# Recognition of a histidine kinase helical surface by an antibody Fv

A helical surface that mixes exposed aliphatic side chains with charged ones poses a chemical problem: a partner must cover the nonpolar patches without stranding the charges away from water. The target here is the dimerisation/phosphoacceptor domain-containing signal transduction histidine kinase from Chloroflexota. All structures and binding outcomes described are computed, not measured.

Target sequence: MPDRTREEWQQRFQEAPDEELIRLLVHDLRGPLTGLISATRLLSTEQTNAEQIRELGQILHRAAHNMELILEAVLEQDRSRRSHLPDDHA

Starting Fv: VH: QVQLQQSGPELVRPGVSVKISCKGSGYTGNKNAFHWVKQSHAKSLEWIGVFELIISKANYNQKFKGRATMTVDKSSSTAYMELARLTSEDSAIYYCARTYITDDTNGGLDYWGQGTSVTVSS VL: DIVLTQSPASLAVSLGQRATISCRASESLLLLIIDFLNWFQQKPGQPPKLLISAADDLESGVPARFIGSGSGTDFSLNIHPVEEDDTAMYFCQQYYTLPYTFGGGTKLEIK

Folding the sequences together gives this model.
Amino acid sequence: MPDRTREEWQQRFQEAPDEELIRLLVHDLRGPLTGLISATRLLSTEQTNAEQIRELGQILHRAAHNMELILEAVLEQDRSRRSHLPDDHA
Amino acid sequence: QVQLQQSGPELVRPGVSVKISCKGSGYTGNKNAFHWVKQSHAKSLEWIGVFELIISKANYNQKFKGRATMTVDKSSSTAYMELARLTSEDSAIYYCARTYITDDTNGGLDYWGQGTSVTVSS
Amino acid sequence: DIVLTQSPASLAVSLGQRATISCRASESLLLLIIDFLNWFQQKPGQPPKLLISAADDLESGVPARFIGSGSGTDFSLNIHPVEEDDTAMYFCQQYYTLPYTFGGGTKLEIK
Repeated sequence: MPDRTREEWQQRFQEAPDEELIRLLVHDLRGPLTGLISATRLLSTEQTNAEQIRELGQILHRAAHNMELILEAVLEQDRSRRSHLPDDHA
Repeated sequence: QVQLQQSGPELVRPGVSVKISCKGSGYTGNKNAFHWVKQSHAKSLEWIGVFELIISKANYNQKFKGRATMTVDKSSSTAYMELARLTSEDSAIYYCARTYITDDTNGGLDYWGQGTSVTVSS
Repeated sequence: DIVLTQSPASLAVSLGQRATISCRASESLLLLIIDFLNWFQQKPGQPPKLLISAADDLESGVPARFIGSGSGTDFSLNIHPVEEDDTAMYFCQQYYTLPYTFGGGTKLEIK
């Protein structure tokens, strides 16, 4: 699975039609959420050592970070599209 | 490219054990989980269990607990499933399959071995 | 254990038409925004092949004419247009909780 940068997430949502932003957000969040759910289920196991906990924690941290990047990109695109009118009224 | 290669067909007598291997290639690290699935007739699929590499622990379907033993030899990238006290009801094709646990996975069983036929006969 | 009930057990569909396969779960497979349901295709002499994960996520290399839908307890796999190569067994499988379980399968034939 490729890691996307903040800029790559921004570009993906910039290229999306307005009516698809929510659909793409839900779709893109499924991966990181599945990772979070899987890692937390494994951490519930009685027999994890410190190295295993650290490794599962890294999966959790990266999944949460990816979700944050996706949400930021959608929010930034939403703001950009609402401010695209050429003649602002005072 | 991930490949799972299973050991060859087994013809065994009732009451013995069989140990099936599943050699993986084209992957790295401990983020894989290896599942074992029984197909006893043309349609019926049963999940036997999973070995989670990241925690080095197996979880078994209760139906097979006490008879199935799953292990992984990390040095050879080979998963094993041993099934004890075989009866004619255990005649089936046994598959290994994997899931890949990352921060961006949908949790599917995306790669499967070719299957190992086990025939239990008197 | 979660029971998955597939229907129909078999169907024959004319080339180019729509095939619809249903899978009903005895418990909801939805957690947050994810339905933990896979669809597999199995041709004779071959292992199962993953078509769709998370109820509607098409796997890489699988043709877009395979469409998964549904949520919670009711799911479907639609194939349109049906091609000769689609003659196979189709299974749903839940991965919501252990033990993982499979539906009984649906045989699709091209008539």

Numbering is sequential along each chain and follows no antibody scheme. Each step is compared with the reference, the best design up to that point.

1. Heavy-chain I54Y replaces a CDR-H2 isoleucine that rests against target E55 and L56. The I54Y form is predicted to grip the target far less tightly, and is discarded. No reliable pose emerges, so it is only an inference that the ring is too bulky here.

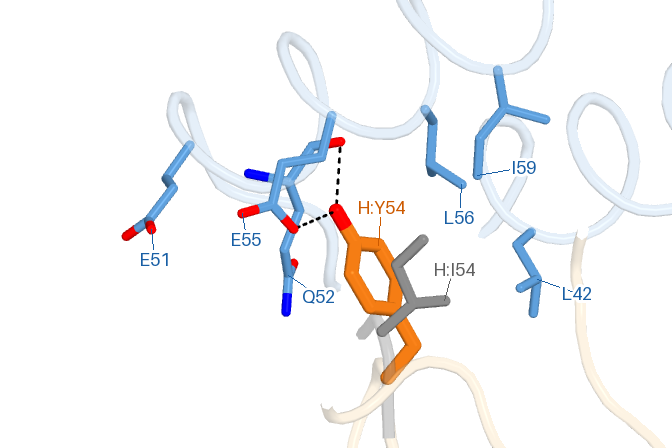
Heavy-chain I54Y, with the old side chain gray, the new one orange, and target residues including E55, L56 and I59 blue. Throughout, dashed lines are the polar contacts of just the one model drawn; the text follows the consensus of the predictions, so the two can differ.

2. Heavy-chain K57N alters a CDR-H2 lysine that forms a salt bridge with target E46. Scoring suggests essentially unchanged binding, and the reference stays. Asparagine hydrogen-bonds to the same glutamate, so a neutral polar partner seems sufficient.

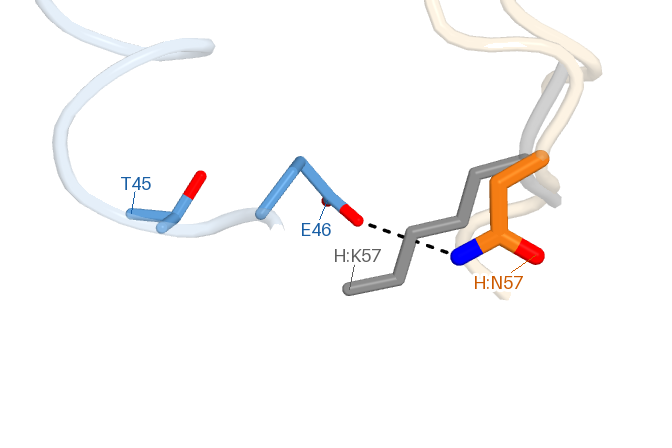
Heavy-chain K57N beside target T45 and E46.

3. Heavy-chain K31H and E52F change a CDR-H1 lysine with no steady contact and a CDR-H2 glutamate lying against target L42. With this pair, the modelled interaction is reinforced, and both enter the reference. The histidine grazes target E55, I59 and R62, while the phenylalanine covers L42. Heavy-chain T105 gains a backbone hydrogen bond to target G31 and contact with T34. A ring plausibly suits leucine better than a carboxylate does, but neither substitution is tested alone.

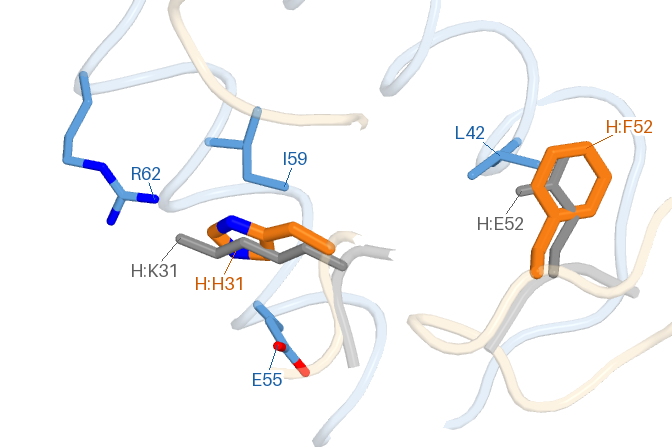
Heavy-chain K31H and E52F with target L42, E55, I59 and R62.

4. Heavy-chain N30V and D103L accompany light-chain F36K and Y95H. The old residues respectively hydrogen-bond to target E55, engage R62, A63 and N66, cover I37, and brush R41. Predicted binding goes down, and none is kept. The first three replacements make only glancing contacts, and the histidine makes no steady one. Lost polar bonds and lost nonpolar cover may both contribute.

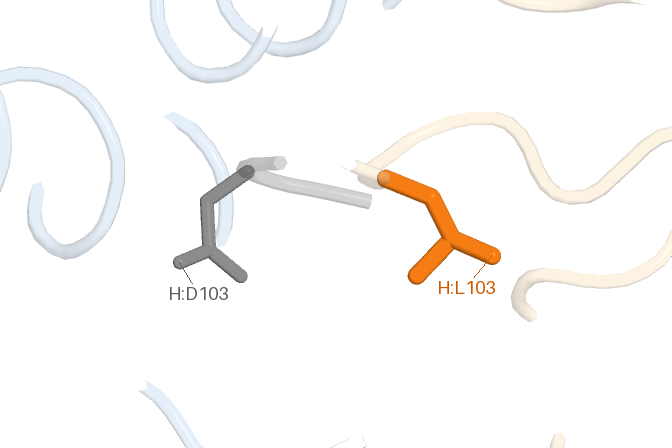
Heavy-chain D103L, with the old binder laid onto the new pose and no target residue near enough to draw.

5. Heavy-chain D104N neutralises a CDR-H3 aspartate lying against target G31. This form is expected to grip about as tightly, leaving the reference in place. Asparagine keeps the contact, which suggests that it does not depend on charge.

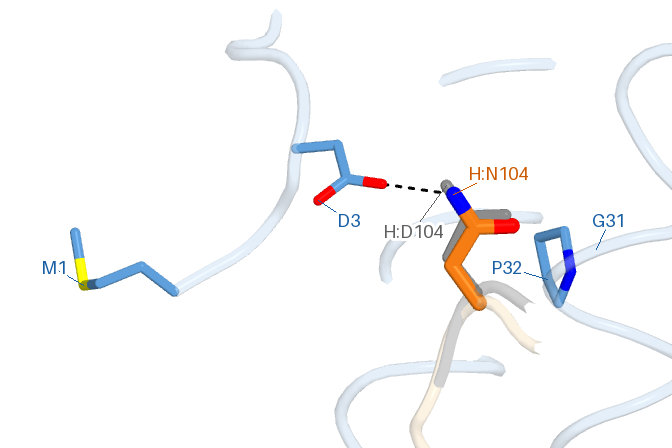
Heavy-chain D104N with target M1, D3, G31 and P32.

6. Heavy-chain D103P replaces a CDR-H3 aspartate that pairs with target R62, touches A63 and hydrogen-bonds to N66, but lies near the like charge of D3. Scoring suggests little change in binding, and the reference stands. Proline sits against target P32, R62 and A63, while heavy-chain D104 takes over the salt bridge, so gains and losses may cancel.

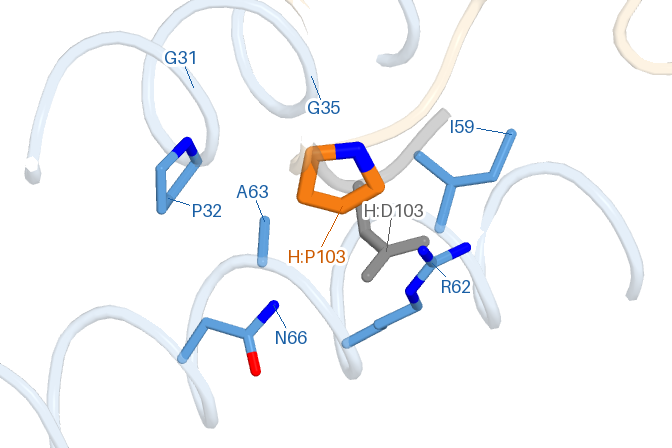
Heavy-chain D103P with target P32, R62, A63 and N66.

7. Light-chain L31F enlarges a CDR-L1 leucine in contact with target I37. The computed interaction is largely undisturbed, and leucine is retained. Phenylalanine meets the same isoleucine, which apparently accepts either nonpolar partner.

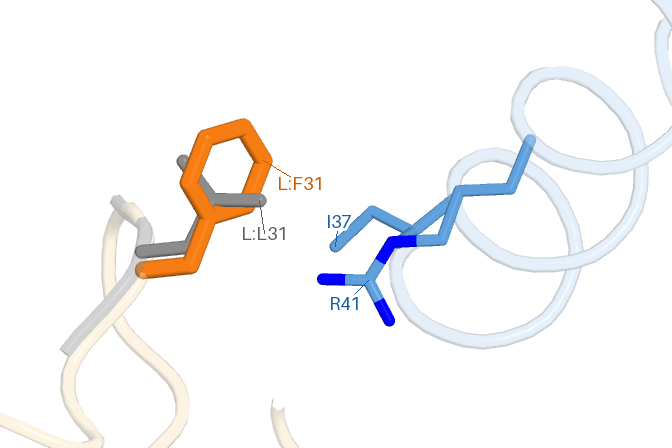
Light-chain L31F beside target I37 and R41.

8. Light-chain I34W replaces a CDR-L1 isoleucine nestled among target R30, L33 and T34. Modelled binding goes down, and the substitution is dropped. Tryptophan touches the same residues, but heavy-chain T105 loses its hold on target G31 and T34. The indole may shift the fit, although those contacts also vanish without penalty in step 6.

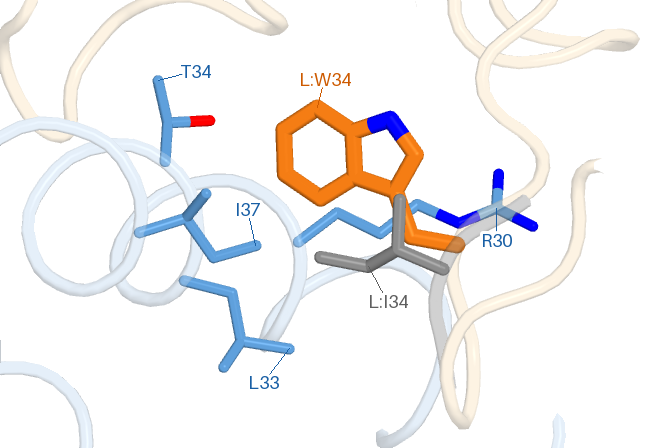
Light-chain I34W with target R30, L33, T34 and I37.

9. Heavy-chain Y100L changes a CDR-H3 tyrosine that has no steady target contact. The Y100L form is predicted to grip more tightly and becomes the reference. Leucine makes no steady contact either, so the contacts do not explain the gain; an effect on loop shape is possible.

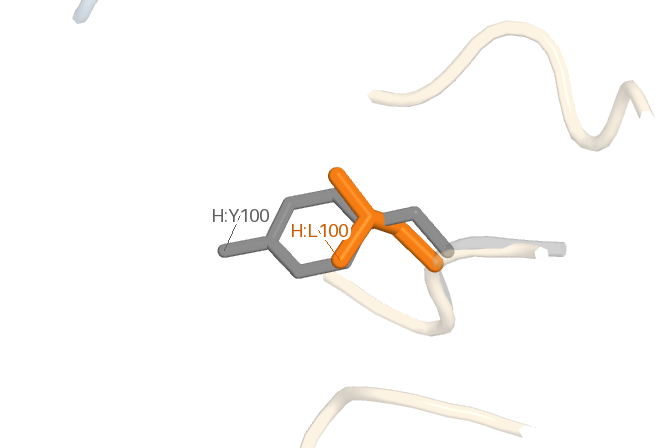
Heavy-chain Y100L, with no target residue near enough to draw.

10. Heavy-chain I55F and D103Y join light-chain I34V and Y96F. The old heavy-chain residues meet target E46 and Q52 and the patch around R62; the light-chain pair meets R30, L33, T34 and R41. Scoring suggests much poorer binding, and all are discarded. The new heavy-chain rings make broad contacts, and light-chain F96 keeps the backbone bond to target R41. Valine, however, loses target L33 and T34, and CDR-H3 loses contacts with G31 and T34. Uncovering this stretch may be costly, but no single substitution can be blamed.

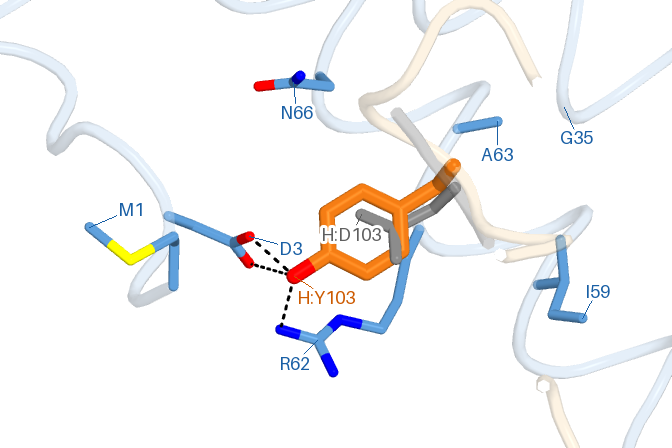
Heavy-chain D103Y with target D3, I59, R62, A63 and N66.

11. Heavy-chain D103P returns, now alongside L100, replacing the aspartate that contacts target I59, R62, A63 and N66. The predicted interaction is again about the same, and the reference holds. Proline meets target P32, R62 and A63, this time with no replacement salt bridge. Its packing and relief from repulsion by target D3 may offset the lost bonds.

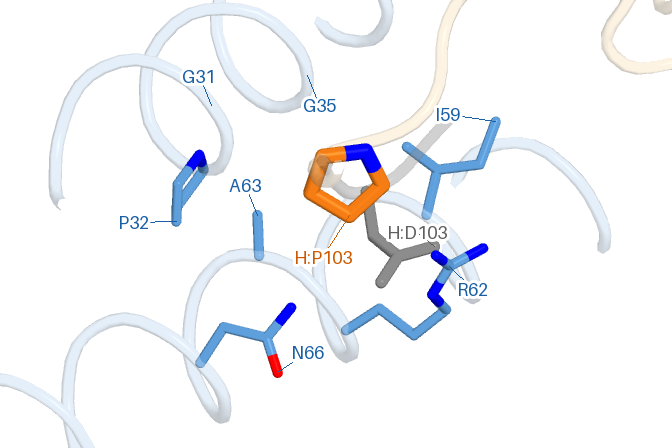
Heavy-chain D103P with target P32, I59, R62, A63 and N66.

12. Heavy-chain I54W puts an indole in place of the isoleucine on target E55 and L56. Computed binding falls sharply, and isoleucine stays. As with tyrosine, the complex cannot be placed with confidence, which strengthens the inference that large rings do not fit.

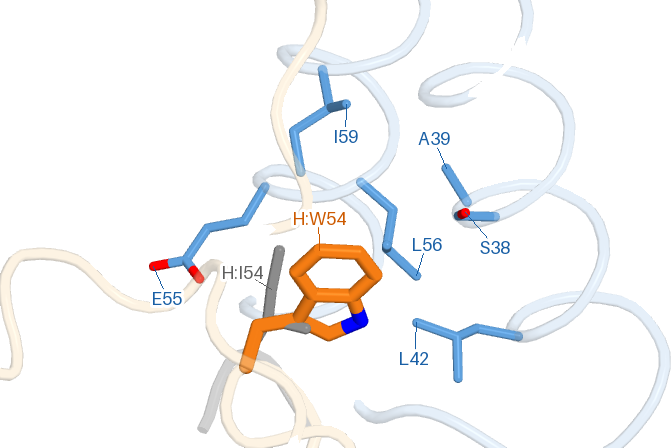
Heavy-chain I54W with target L42, E55, L56 and I59.

13. Heavy-chain D103E and N106F lengthen the acid paired with target R62 and replace a CDR-H3 asparagine that skims T34. This form is expected to grip less tightly and is set aside. Glutamate keeps the salt bridge but loses the bond to target N66, phenylalanine meets S38, and heavy-chain T105 loses its contacts. Either larger side chain might displace the loop.

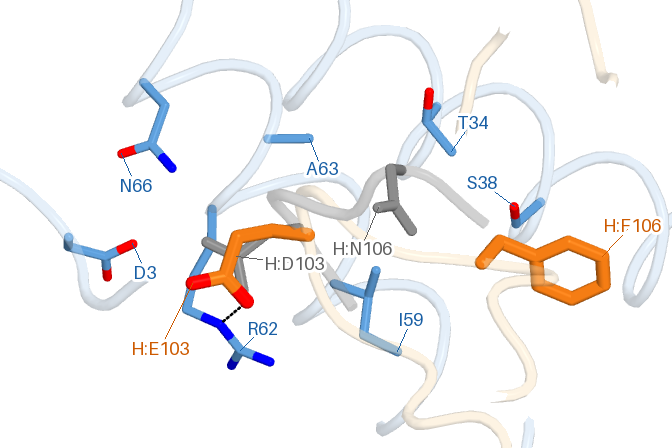
Heavy-chain D103E and N106F with target T34, S38, R62 and N66.

14. Heavy-chain H31Y, T105S and G107R accompany light-chain D56Y. The histidine grazes target I59 and R62, the threonine holds G31 and T34, the glycine brushes T34, and the CDR-L2 aspartate pairs with R30. Scoring suggests far poorer binding, so none is kept. Heavy-chain Y31 rests on target I59, but serine makes only faint contacts, arginine finds no steady partner, and the R30 salt bridge disappears. Light-chain D57 also loses its hydrogen bond to target H27. These polar losses are a plausible cause, though none is isolated.

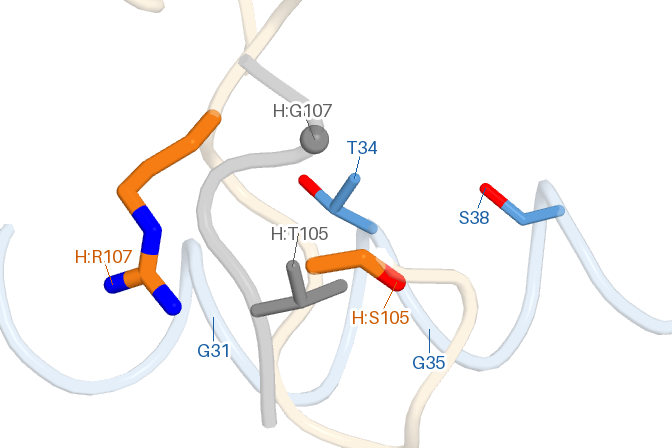
Heavy-chain T105S and G107R with target G31, T34, G35 and S38.

15. Heavy-chain T102G, D103P and G108A join light-chain Y96N. The threonine skims target G35 and I59, the aspartate bonds to R62 and N66, the glycine has no steady contact, and the CDR-L3 tyrosine has a backbone hydrogen bond with R41. The modelled interaction is reinforced, and all four enter the reference. Asparagine keeps that bond and adds another to target R41, while proline lies on R62 and A63 with a backbone hydrogen bond to N66. The new glycine and alanine add no contacts. Proline alone was neutral, so the gain probably involves its companions, perhaps the amide that suits arginine.

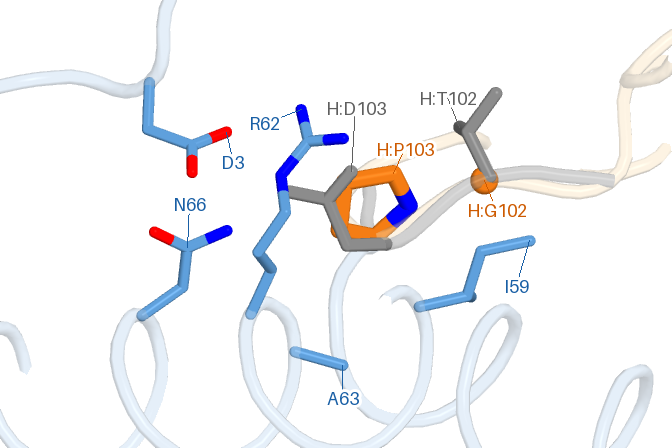
Heavy-chain D103P and T102G with target I59, R62, A63 and N66.

The best design comes from step 15 and is predicted to bind far better than the start. It carries heavy-chain K31H, E52F, Y100L, T102G, D103P and G108A, with light-chain Y96N.

Final Fv: VH: QVQLQQSGPELVRPGVSVKISCKGSGYTGNHNAFHWVKQSHAKSLEWIGVFFLIISKANYNQKFKGRATMTVDKSSSTAYMELARLTSEDSAIYYCARTLIGPDTNGALDYWGQGTSVTVSS VL: DIVLTQSPASLAVSLGQRATISCRASESLLLLIIDFLNWFQQKPGQPPKLLISAADDLESGVPARFIGSGSGTDFSLNIHPVEEDDTAMYFCQQYNTLPYTFGGGTKLEIK

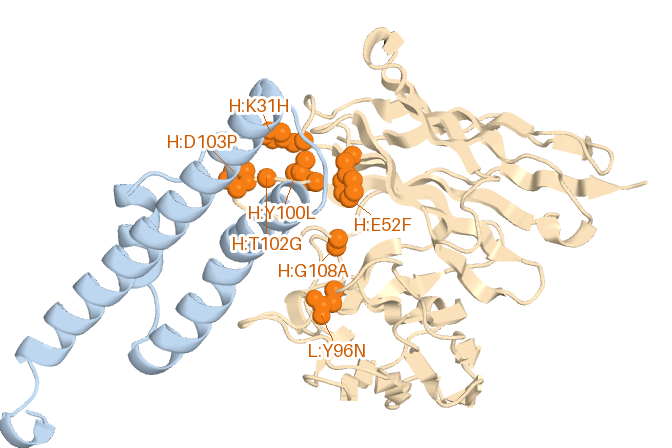
The final complex, with the target pale blue, the binder pale orange, and side chains that differ from the start as orange spheres.

The predictions favor nonpolar cover on two target patches: heavy-chain F52 and I54 over target L42 and L56, and light-chain L31, L32, I33, I34 and F36 over target L33 and I37. Polar partners flank this cover in the favored design, with light-chain D56 on target R30, light-chain D57 on target H27, and light-chain N96 on target R41. In the heavy chain, position 103 accepts aspartate or proline, positions 57 and 104 need no charge, and leucine is preferred to tyrosine at 100. The predictions argue most clearly against large aromatic rings at heavy-chain 54 and tryptophan at light-chain 34. Less certainly, since those substitutions came in groups, they discourage adding bulk at heavy-chain 103, 106 and 107 or removing the acid that faces target R30.